The starting design is a 72-residue minibinder that sits against the heat shock protein HspQ, pairing its first strand with a strand near the target's N-terminus.

Target sequence: MTTKIRTAKFQIGETVKHRVFPFRGVIFDVDPIFSNSEEWYQAIPETTRPAKDQPFYHIFAENAETEYIAYVSEQNLERDDSGIPLRHPQIDETLESRPDGSYRLTDASMN

Starting design: NNNRWQVVQADLPRRDVEALRRLLYRLFPRIREFTAMDLPGGRASVKVYTNQGLAFAIKRETDAFIAEMARQ

In silico complex, binder last:
């Protein structure tokens, strides 16, 4: 069992948007490399399938219509500097708002 | 690059997670976050988050801790 290290472009509590698709969200967890199932990976269309050897982010995400949890490679994310609050209902369970519009994990999540 | 985040991930017996957490926060009080996710078979996946360039030192101490606990 090998301990893994990865430099991550984004941090927990940071608001991001997808490079291509019109959704944004807040990161609540980071995997140093792809850590979902092979079945999930192969379900991604081949033309958009990202490399596994990069950080993947767990995101409370939203688009114009709905909220969901997304799992997105680092190569497909950009910072979202809009400051617009997010609607995802699970944010309040896991994160706290900061005055600058960013988020942090709650103390319960740290324990 | 000064604010680049580093994530250190390890798999270990769940029973040892709290002892590892206490050790790492003692040695590296500037760790931003420590999370644990339960895995099958009484194991856990631990992620340690830092922005201080400490990932290698954290990995070294984590590996040493895991190896020591396996000998007991």

Binder residues Trp5, Val7 and Gln9 make backbone hydrogen bonds with target Ala8, Arg6 and Lys4. From the binder's third strand, Lys47 forms salt bridges with target Asp29 and Asp31, while Tyr49 hydrogen-bonds to that same Asp29. The binder's second helix lies over target Thr3 and Ile5.

All structures and binding outcomes here are computer predictions, not measurements. Each design carries mutations in the binder and is compared with the template, the best design so far.

## Trp5Leu

What does Trp5Leu do in the loop before the first strand? It is predicted to be advantageous, and this design becomes the template. Leucine keeps the backbone bond and packing with target Ala8 but gives up tryptophan's contacts with target Gln11, which now bonds to the backbone of binder Asn3. Binder Arg32 also no longer sits close to target Arg98, so relief of charge repulsion may contribute.

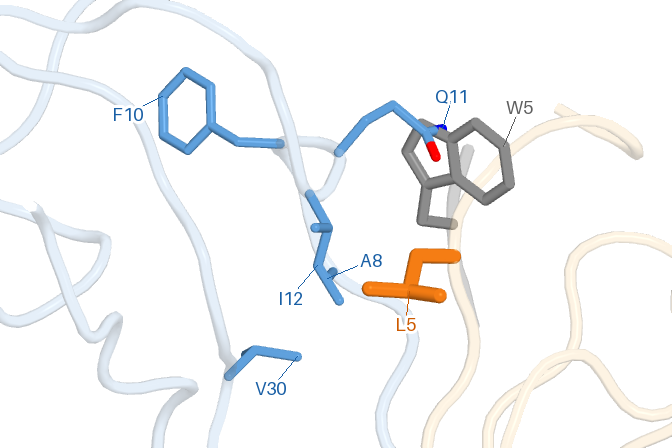
Trp5Leu beside target Ala8, Gln11 and Ile12, with the old side chain gray, the new one orange and target residues blue. Each close-up shows one of several predicted models, with close polar atoms joined by dashes; the text counts only contacts that most of the models share.

## Val7Asp

How does Val7Asp fare within the paired strand? It is predicted to bind far worse. Valine bonds through its backbone to target Arg6 and rests against target Val30 and Pro32, whereas the aspartate design has no reliable placement. Burying a charge against that nonpolar patch is probably costly.

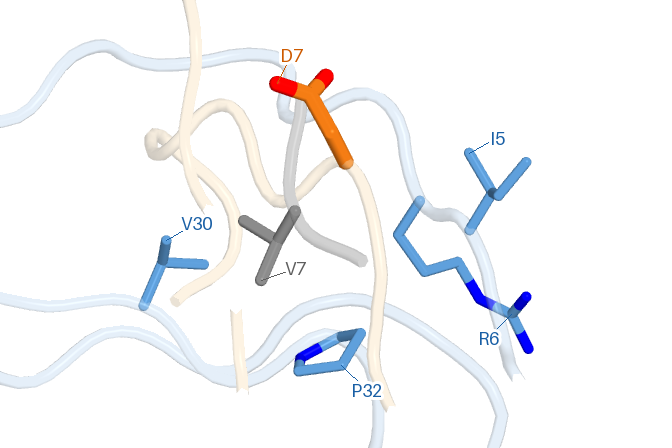
Val7Asp laid onto the template's pose, near target Arg6, Val30 and Pro32.

## Ala55Tyr

And Ala55Tyr, on the second helix? This is predicted to be severely damaging. Alanine lies against target Ile5, and with tyrosine no convincing complex emerges. A broad, rigid ring may be hard to fit where the helix meets the target's strand.

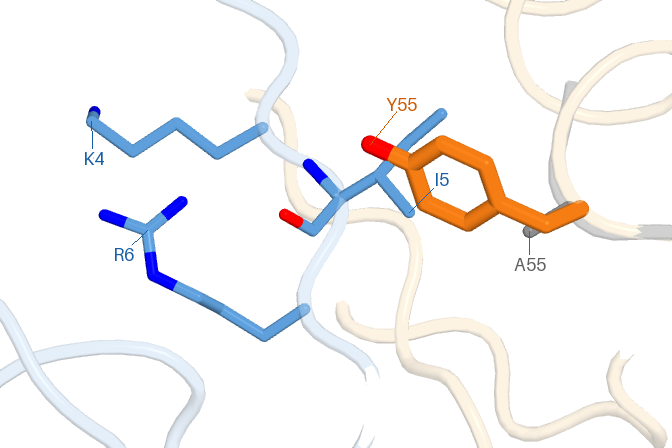
Ala55Tyr laid onto the template's pose, beside target Lys4, Ile5 and Arg6.

## Gln9His + Asn51Tyr

What follows from Gln9His + Asn51Tyr? Predicted binding is far worse. In the template, strand residue Gln9 pairs with target Lys4 and touches target Pro32, while loop residue Asn51 hydrogen-bonds to target Gln11. The new design cannot be placed with confidence, and either ring could be responsible.

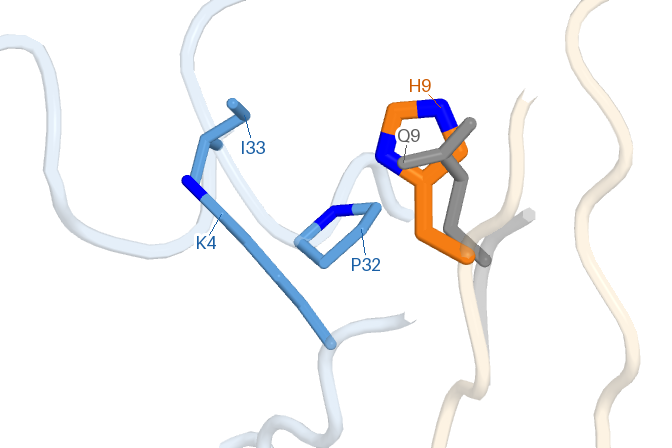
Gln9His with target Lys4, Pro32 and Ile33.

## Val7Glu + Asp63Lys

What if strand and helix both change charge, through Val7Glu + Asp63Lys? The pair is predicted to be very damaging. It removes valine from target Val30 and Pro32 and takes away the aspartate that bonds to target Thr3, leaving no dependable pose. The result echoes Val7Asp, though the lysine may share the blame.

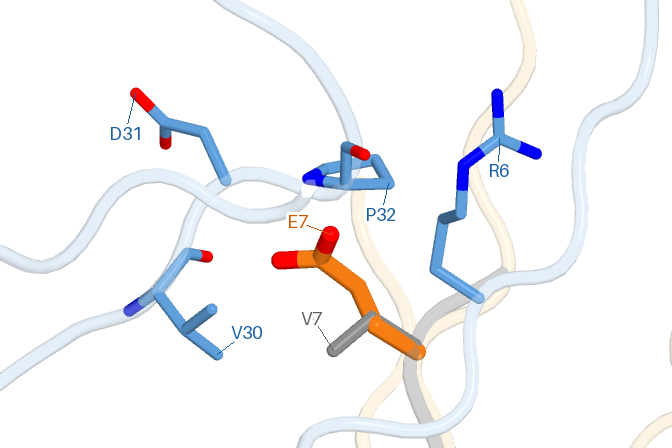
Val7Glu laid onto the template's pose, near target Val30, Asp31 and Pro32.

## Asp63Leu

Where does Asp63Leu alone leave us? The design is predicted to bind worse, and its position on the target becomes uncertain. Leucine's side chain cannot reproduce aspartate's hydrogen bond to target Thr3, which suggests that this polar link helps seat the second helix.

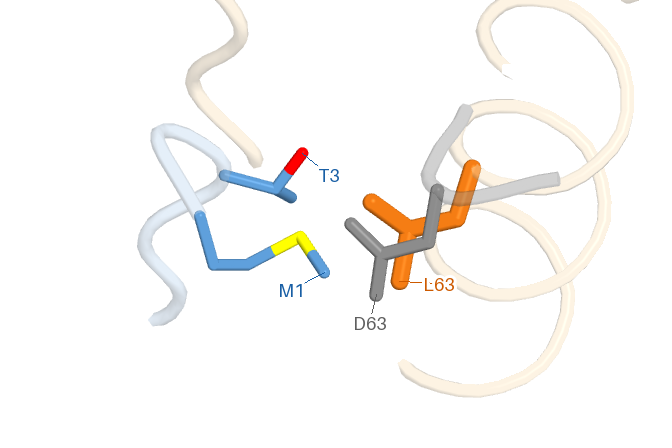
Asp63Leu near target Met1 and Thr3.

## Arg4Lys + Lys59Ala

What should we expect of Arg4Lys + Lys59Ala? The pair is predicted to be tolerated, with no real gain, so the template stays. In the loop, Lys4 still touches target Thr7 but lacks arginine's bond to the backbone of target Ala8. On the helix, Ala59 retains contact with target Thr3 and Ile5. Nearby losses and gains may cancel: binder Ala55 leaves target Ile5, for example, while binder Thr62 meets target Thr3.

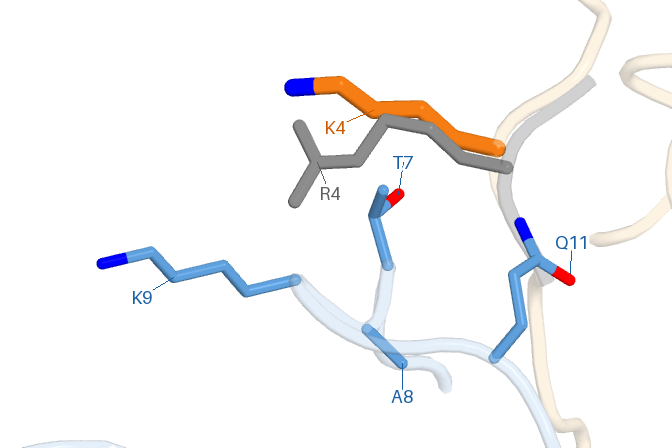
Arg4Lys beside target Thr7, Ala8 and Gln11.

## Tyr49Arg

How does the third strand take Tyr49Arg? The mutation is predicted to be damaging. Tyrosine hydrogen-bonds to target Asp29, and although arginine could in principle pair with that acid, the design finds no trustworthy pose. The shape of the ring and the placement of its hydroxyl may matter more than an opposite charge.

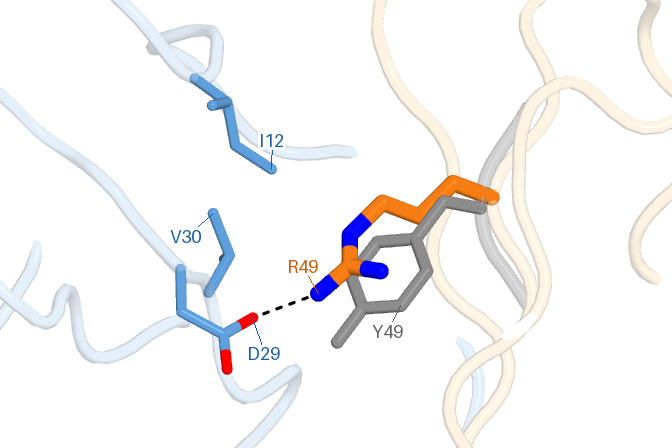
Tyr49Arg with target Ile12, Asp29 and Val30.

## Gln9Glu

What happens when Gln9Glu turns an amide into an acid? Predicted binding is about the same, and the template is kept. Glutamate preserves the backbone bond to target Lys4 and trades contact with target Pro32 for a salt bridge to target Arg6. The pose shifts, however, and binder Lys47 loses its bonds to target Asp29 and Val30, perhaps offsetting the new attraction.

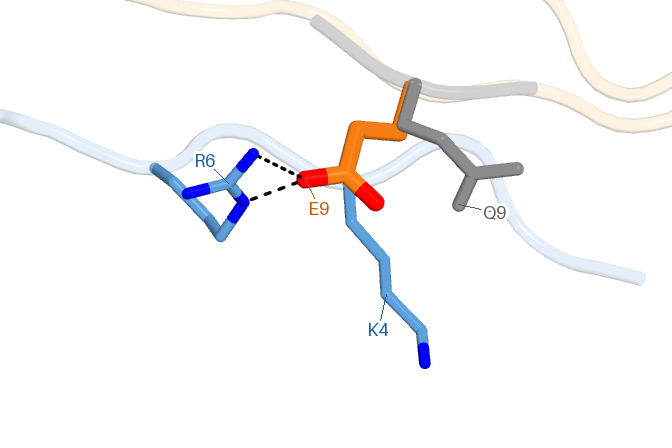
Gln9Glu near target Lys4 and Arg6, with the old binder laid onto the new pose.

## Arg21Glu

What about Arg21Glu, a charge reversal on the first helix? It is predicted to be neutral and is not carried forward. Arginine only grazes target Asn111, and glutamate has no consistent partner, so this position probably contributes little to the interface.

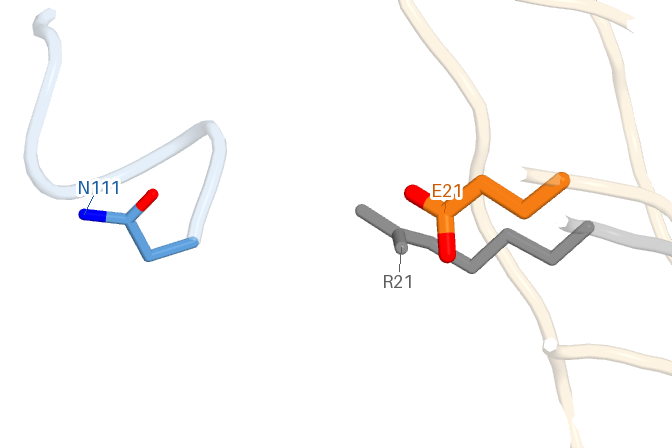
Arg21Glu and target Asn111.

## Glu33Arg

And the opposite reversal, Glu33Arg, on the second strand? This design is predicted to bind far better and becomes the template. Glutamate merely brushes target Leu105 and Ser109. Arginine lies against that leucine, hydrogen-bonds to the serine's backbone and forms a salt bridge with target Asp29. A long, positively tipped side chain seems well matched to a site offering both nonpolar surface and an acid.

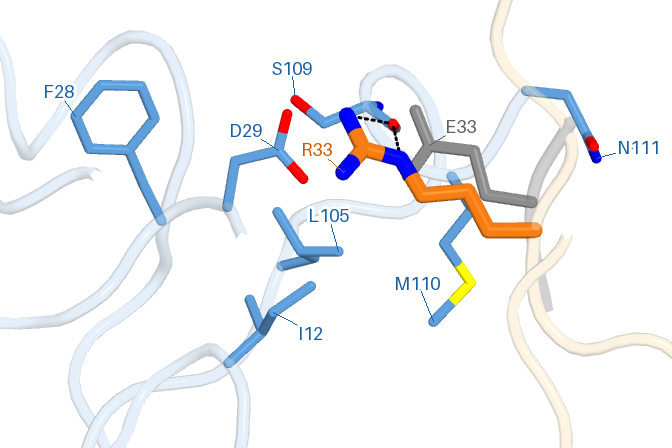
Glu33Arg among target Asp29, Leu105 and Ser109.

## Arg33His + Asp63His

What comes of Arg33His + Asp63His? The combination is predicted to be strongly damaging. Binder His33 touches target Leu105 and Met110 but loses arginine's links to target Asp29 and Ser109, plausibly because it is shorter and mostly uncharged. Binder His63 loses the bond to target Thr3 and only skims target Met1. This design cannot tell us how the cost divides between them.

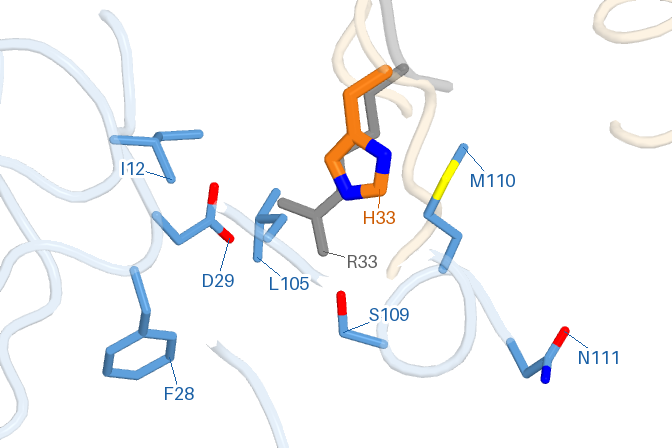
Arg33His among target Asp29, Leu105, Ser109 and Met110.

## Gln6Val + Val8Ala

How does the paired strand respond to Gln6Val + Val8Ala? The pair is predicted to be highly advantageous, and both mutations enter the template. Binder Val6 keeps glutamine's contact with target Thr7 and adds target Ile5. Binder Ala8 settles against that isoleucine, which the old valine scarcely reached.

Elsewhere, binder Gln9 gains a hydrogen bond to target Ser35, binder Lys59 exchanges packing against target Thr3 for a bond to its backbone, and binder Thr62 meets that threonine. Valine favors strands, and alanine may allow a closer approach, but neither mutation can be credited alone.

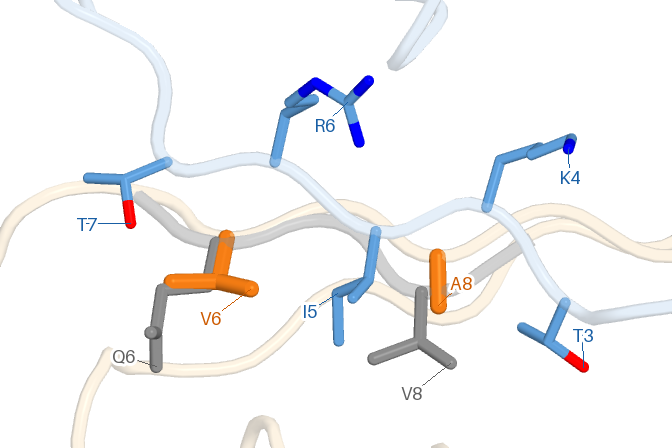
Gln6Val + Val8Ala along the target from Thr3 to Thr7.

## Tyr49Glu

What is the effect of Tyr49Glu? The design is predicted to bind much worse. Tyrosine leans on target Ile12 and hydrogen-bonds to target Asp29. Glutamate does neither and puts its negative charge beside that aspartate, so repulsion probably compounds the lost contacts.

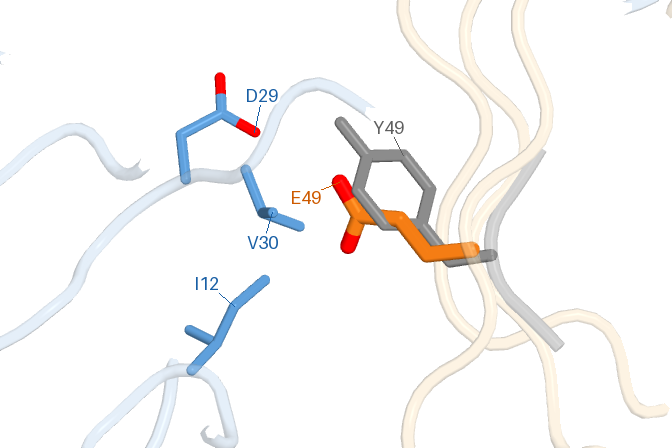
Tyr49Glu with target Ile12, Asp29 and Val30.

## Ser45Arg

Along the same strand, what does Ser45Arg bring? It is predicted to be tolerated without benefit, leaving the template unchanged. Serine has no lasting contact with the target, and arginine only just reaches target Ser35, apparently too lightly to matter.

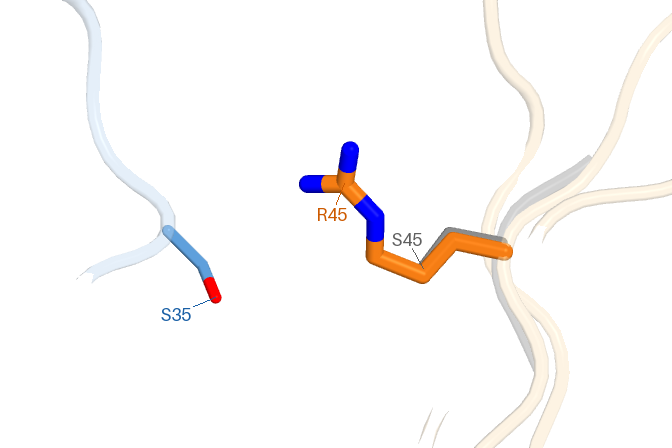
Ser45Arg near target Ser35.

## Phe56Gln

How does Phe56Gln play out on the second helix? Predicted binding hardly changes, so the template stands. Phenylalanine makes no steady contact, and glutamine only brushes target Ile5, consistent with a peripheral position. Binder Arg33 gains a bond to the backbone of target Met110, with no evident net benefit.

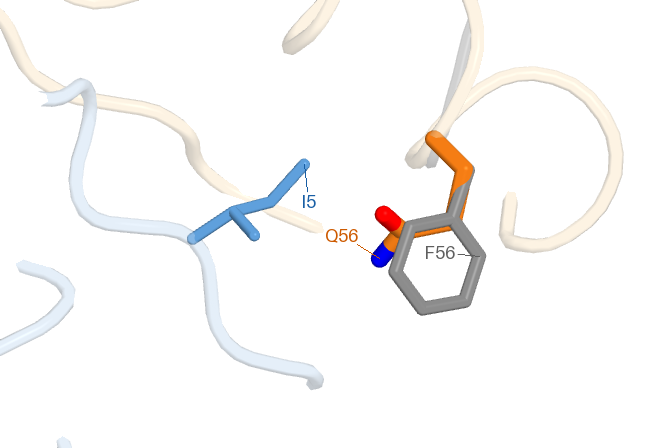
Phe56Gln near target Ile5.

## Ala55Arg

What would you predict for Ala55Arg? It is predicted to be tolerated, about level with the template, and is not adopted. Arginine keeps alanine's contact with target Ile5, and both it and binder Gln52 gain hydrogen bonds to target Thr7. Unlike the tyrosine tried on an earlier template, a flexible chain may bend out of the way, so size alone seems not to govern this position.

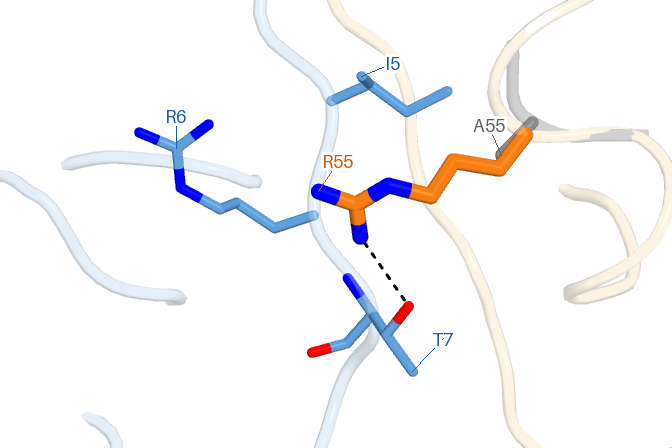
Ala55Arg beside target Ile5, Arg6 and Thr7.

## Asn3Asp + Asp63Leu

Where does Asn3Asp + Asp63Leu land? It is predicted to bind far worse. Binder residue 3 only grazes target Gln11 in either form. Binder Leu63 touches target Thr3 but loses aspartate's hydrogen bonds to its side chain and backbone, and binder Lys59 and Thr62 also let go of that threonine. Since Asp63Leu alone is predicted to harm an earlier template, it is the likelier cause, though Asn3Asp may contribute.

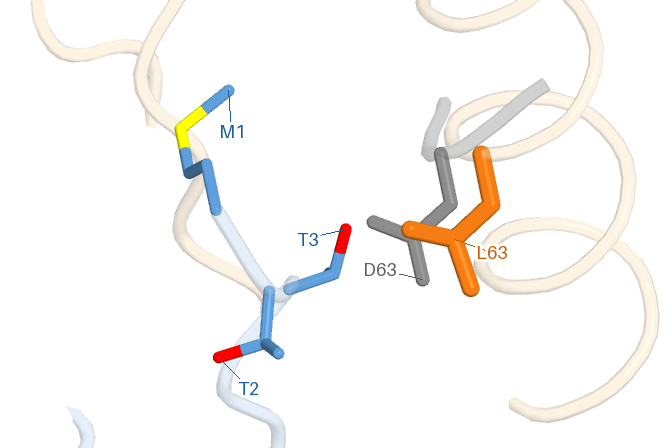
Asp63Leu with target Met1, Thr2 and Thr3.

## Tyr49Val + Ala55Leu

What do we get from Tyr49Val + Ala55Leu? The pair is predicted to be heavily damaging. Binder Val49 contacts target Ile12 and Val30 but lacks tyrosine's bond to target Asp29, while binder Leu55 stays against target Ile5, as alanine does. New contacts elsewhere, including binder Leu5 with target Gln11, do not compensate. Losing tyrosine fits the other results at position 49, but a cost from leucine cannot be excluded.

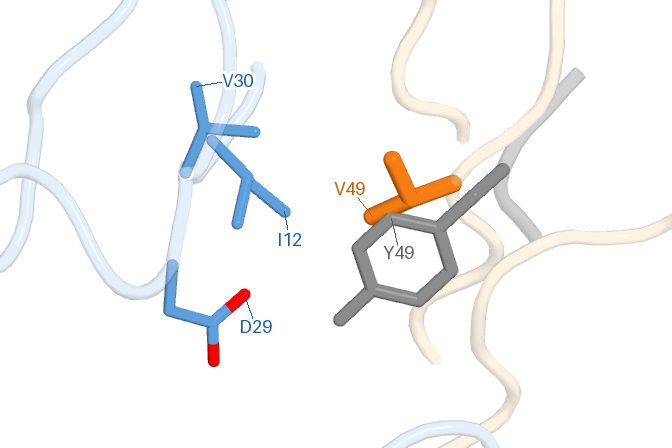
Tyr49Val with target Ile12, Asp29 and Val30.

## What HspQ asks of a binder

The best design overall carries Trp5Leu + Gln6Val + Val8Ala + Glu33Arg and is predicted to bind far better than the start, with a confidently modelled interface.

Final design: NNNRLVVAQADLPRRDVEALRRLLYRLFPRIRRFTAMDLPGGRASVKVYTNQGLAFAIKRETDAFIAEMARQ

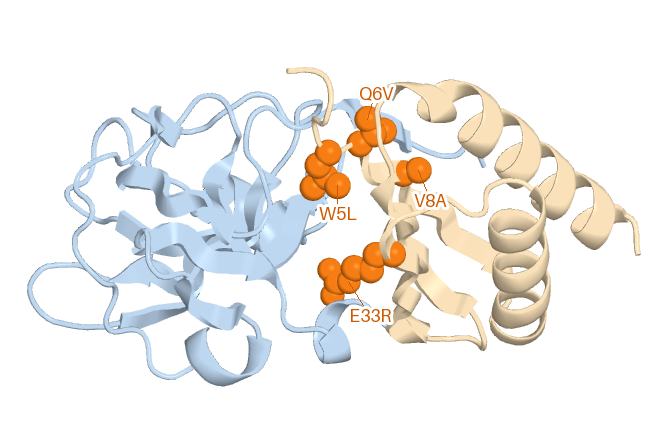
The whole final complex, with the target pale blue, the binder pale orange and side chains that differ from the start as orange spheres.

The predictions favor a binder that pairs its backbone with target Lys4, Arg6 and Ala8 and lines that stretch with modest nonpolar side chains. In this binder, that means leucine at 5, valine at 7 against target Val30 and Pro32, and the combination of valine at 6 and alanine at 8 against target Ile5.

Around the target's acidic patch, they favor positive charges and well-placed hydrogen-bond donors. Binder Lys47 bridges target Asp29 and Asp31, though no mutation tests it, and binder Tyr49 combines packing against target Ile12 with a bond to target Asp29. Arginine is favored at binder position 33, where it retains its contacts with target Leu105 and Ser109 in the final complex, although the salt bridge seen earlier no longer appears. On the second helix, the predictions favor aspartate at 63, hydrogen-bonded to target Thr3.

They disfavor an acid at binder position 7, tyrosine at 55, and the replacements tried for Tyr49 and Asp63. Binder positions 21, 45 and 56 appear more forgiving, with little predicted gain or loss from the mutations made there.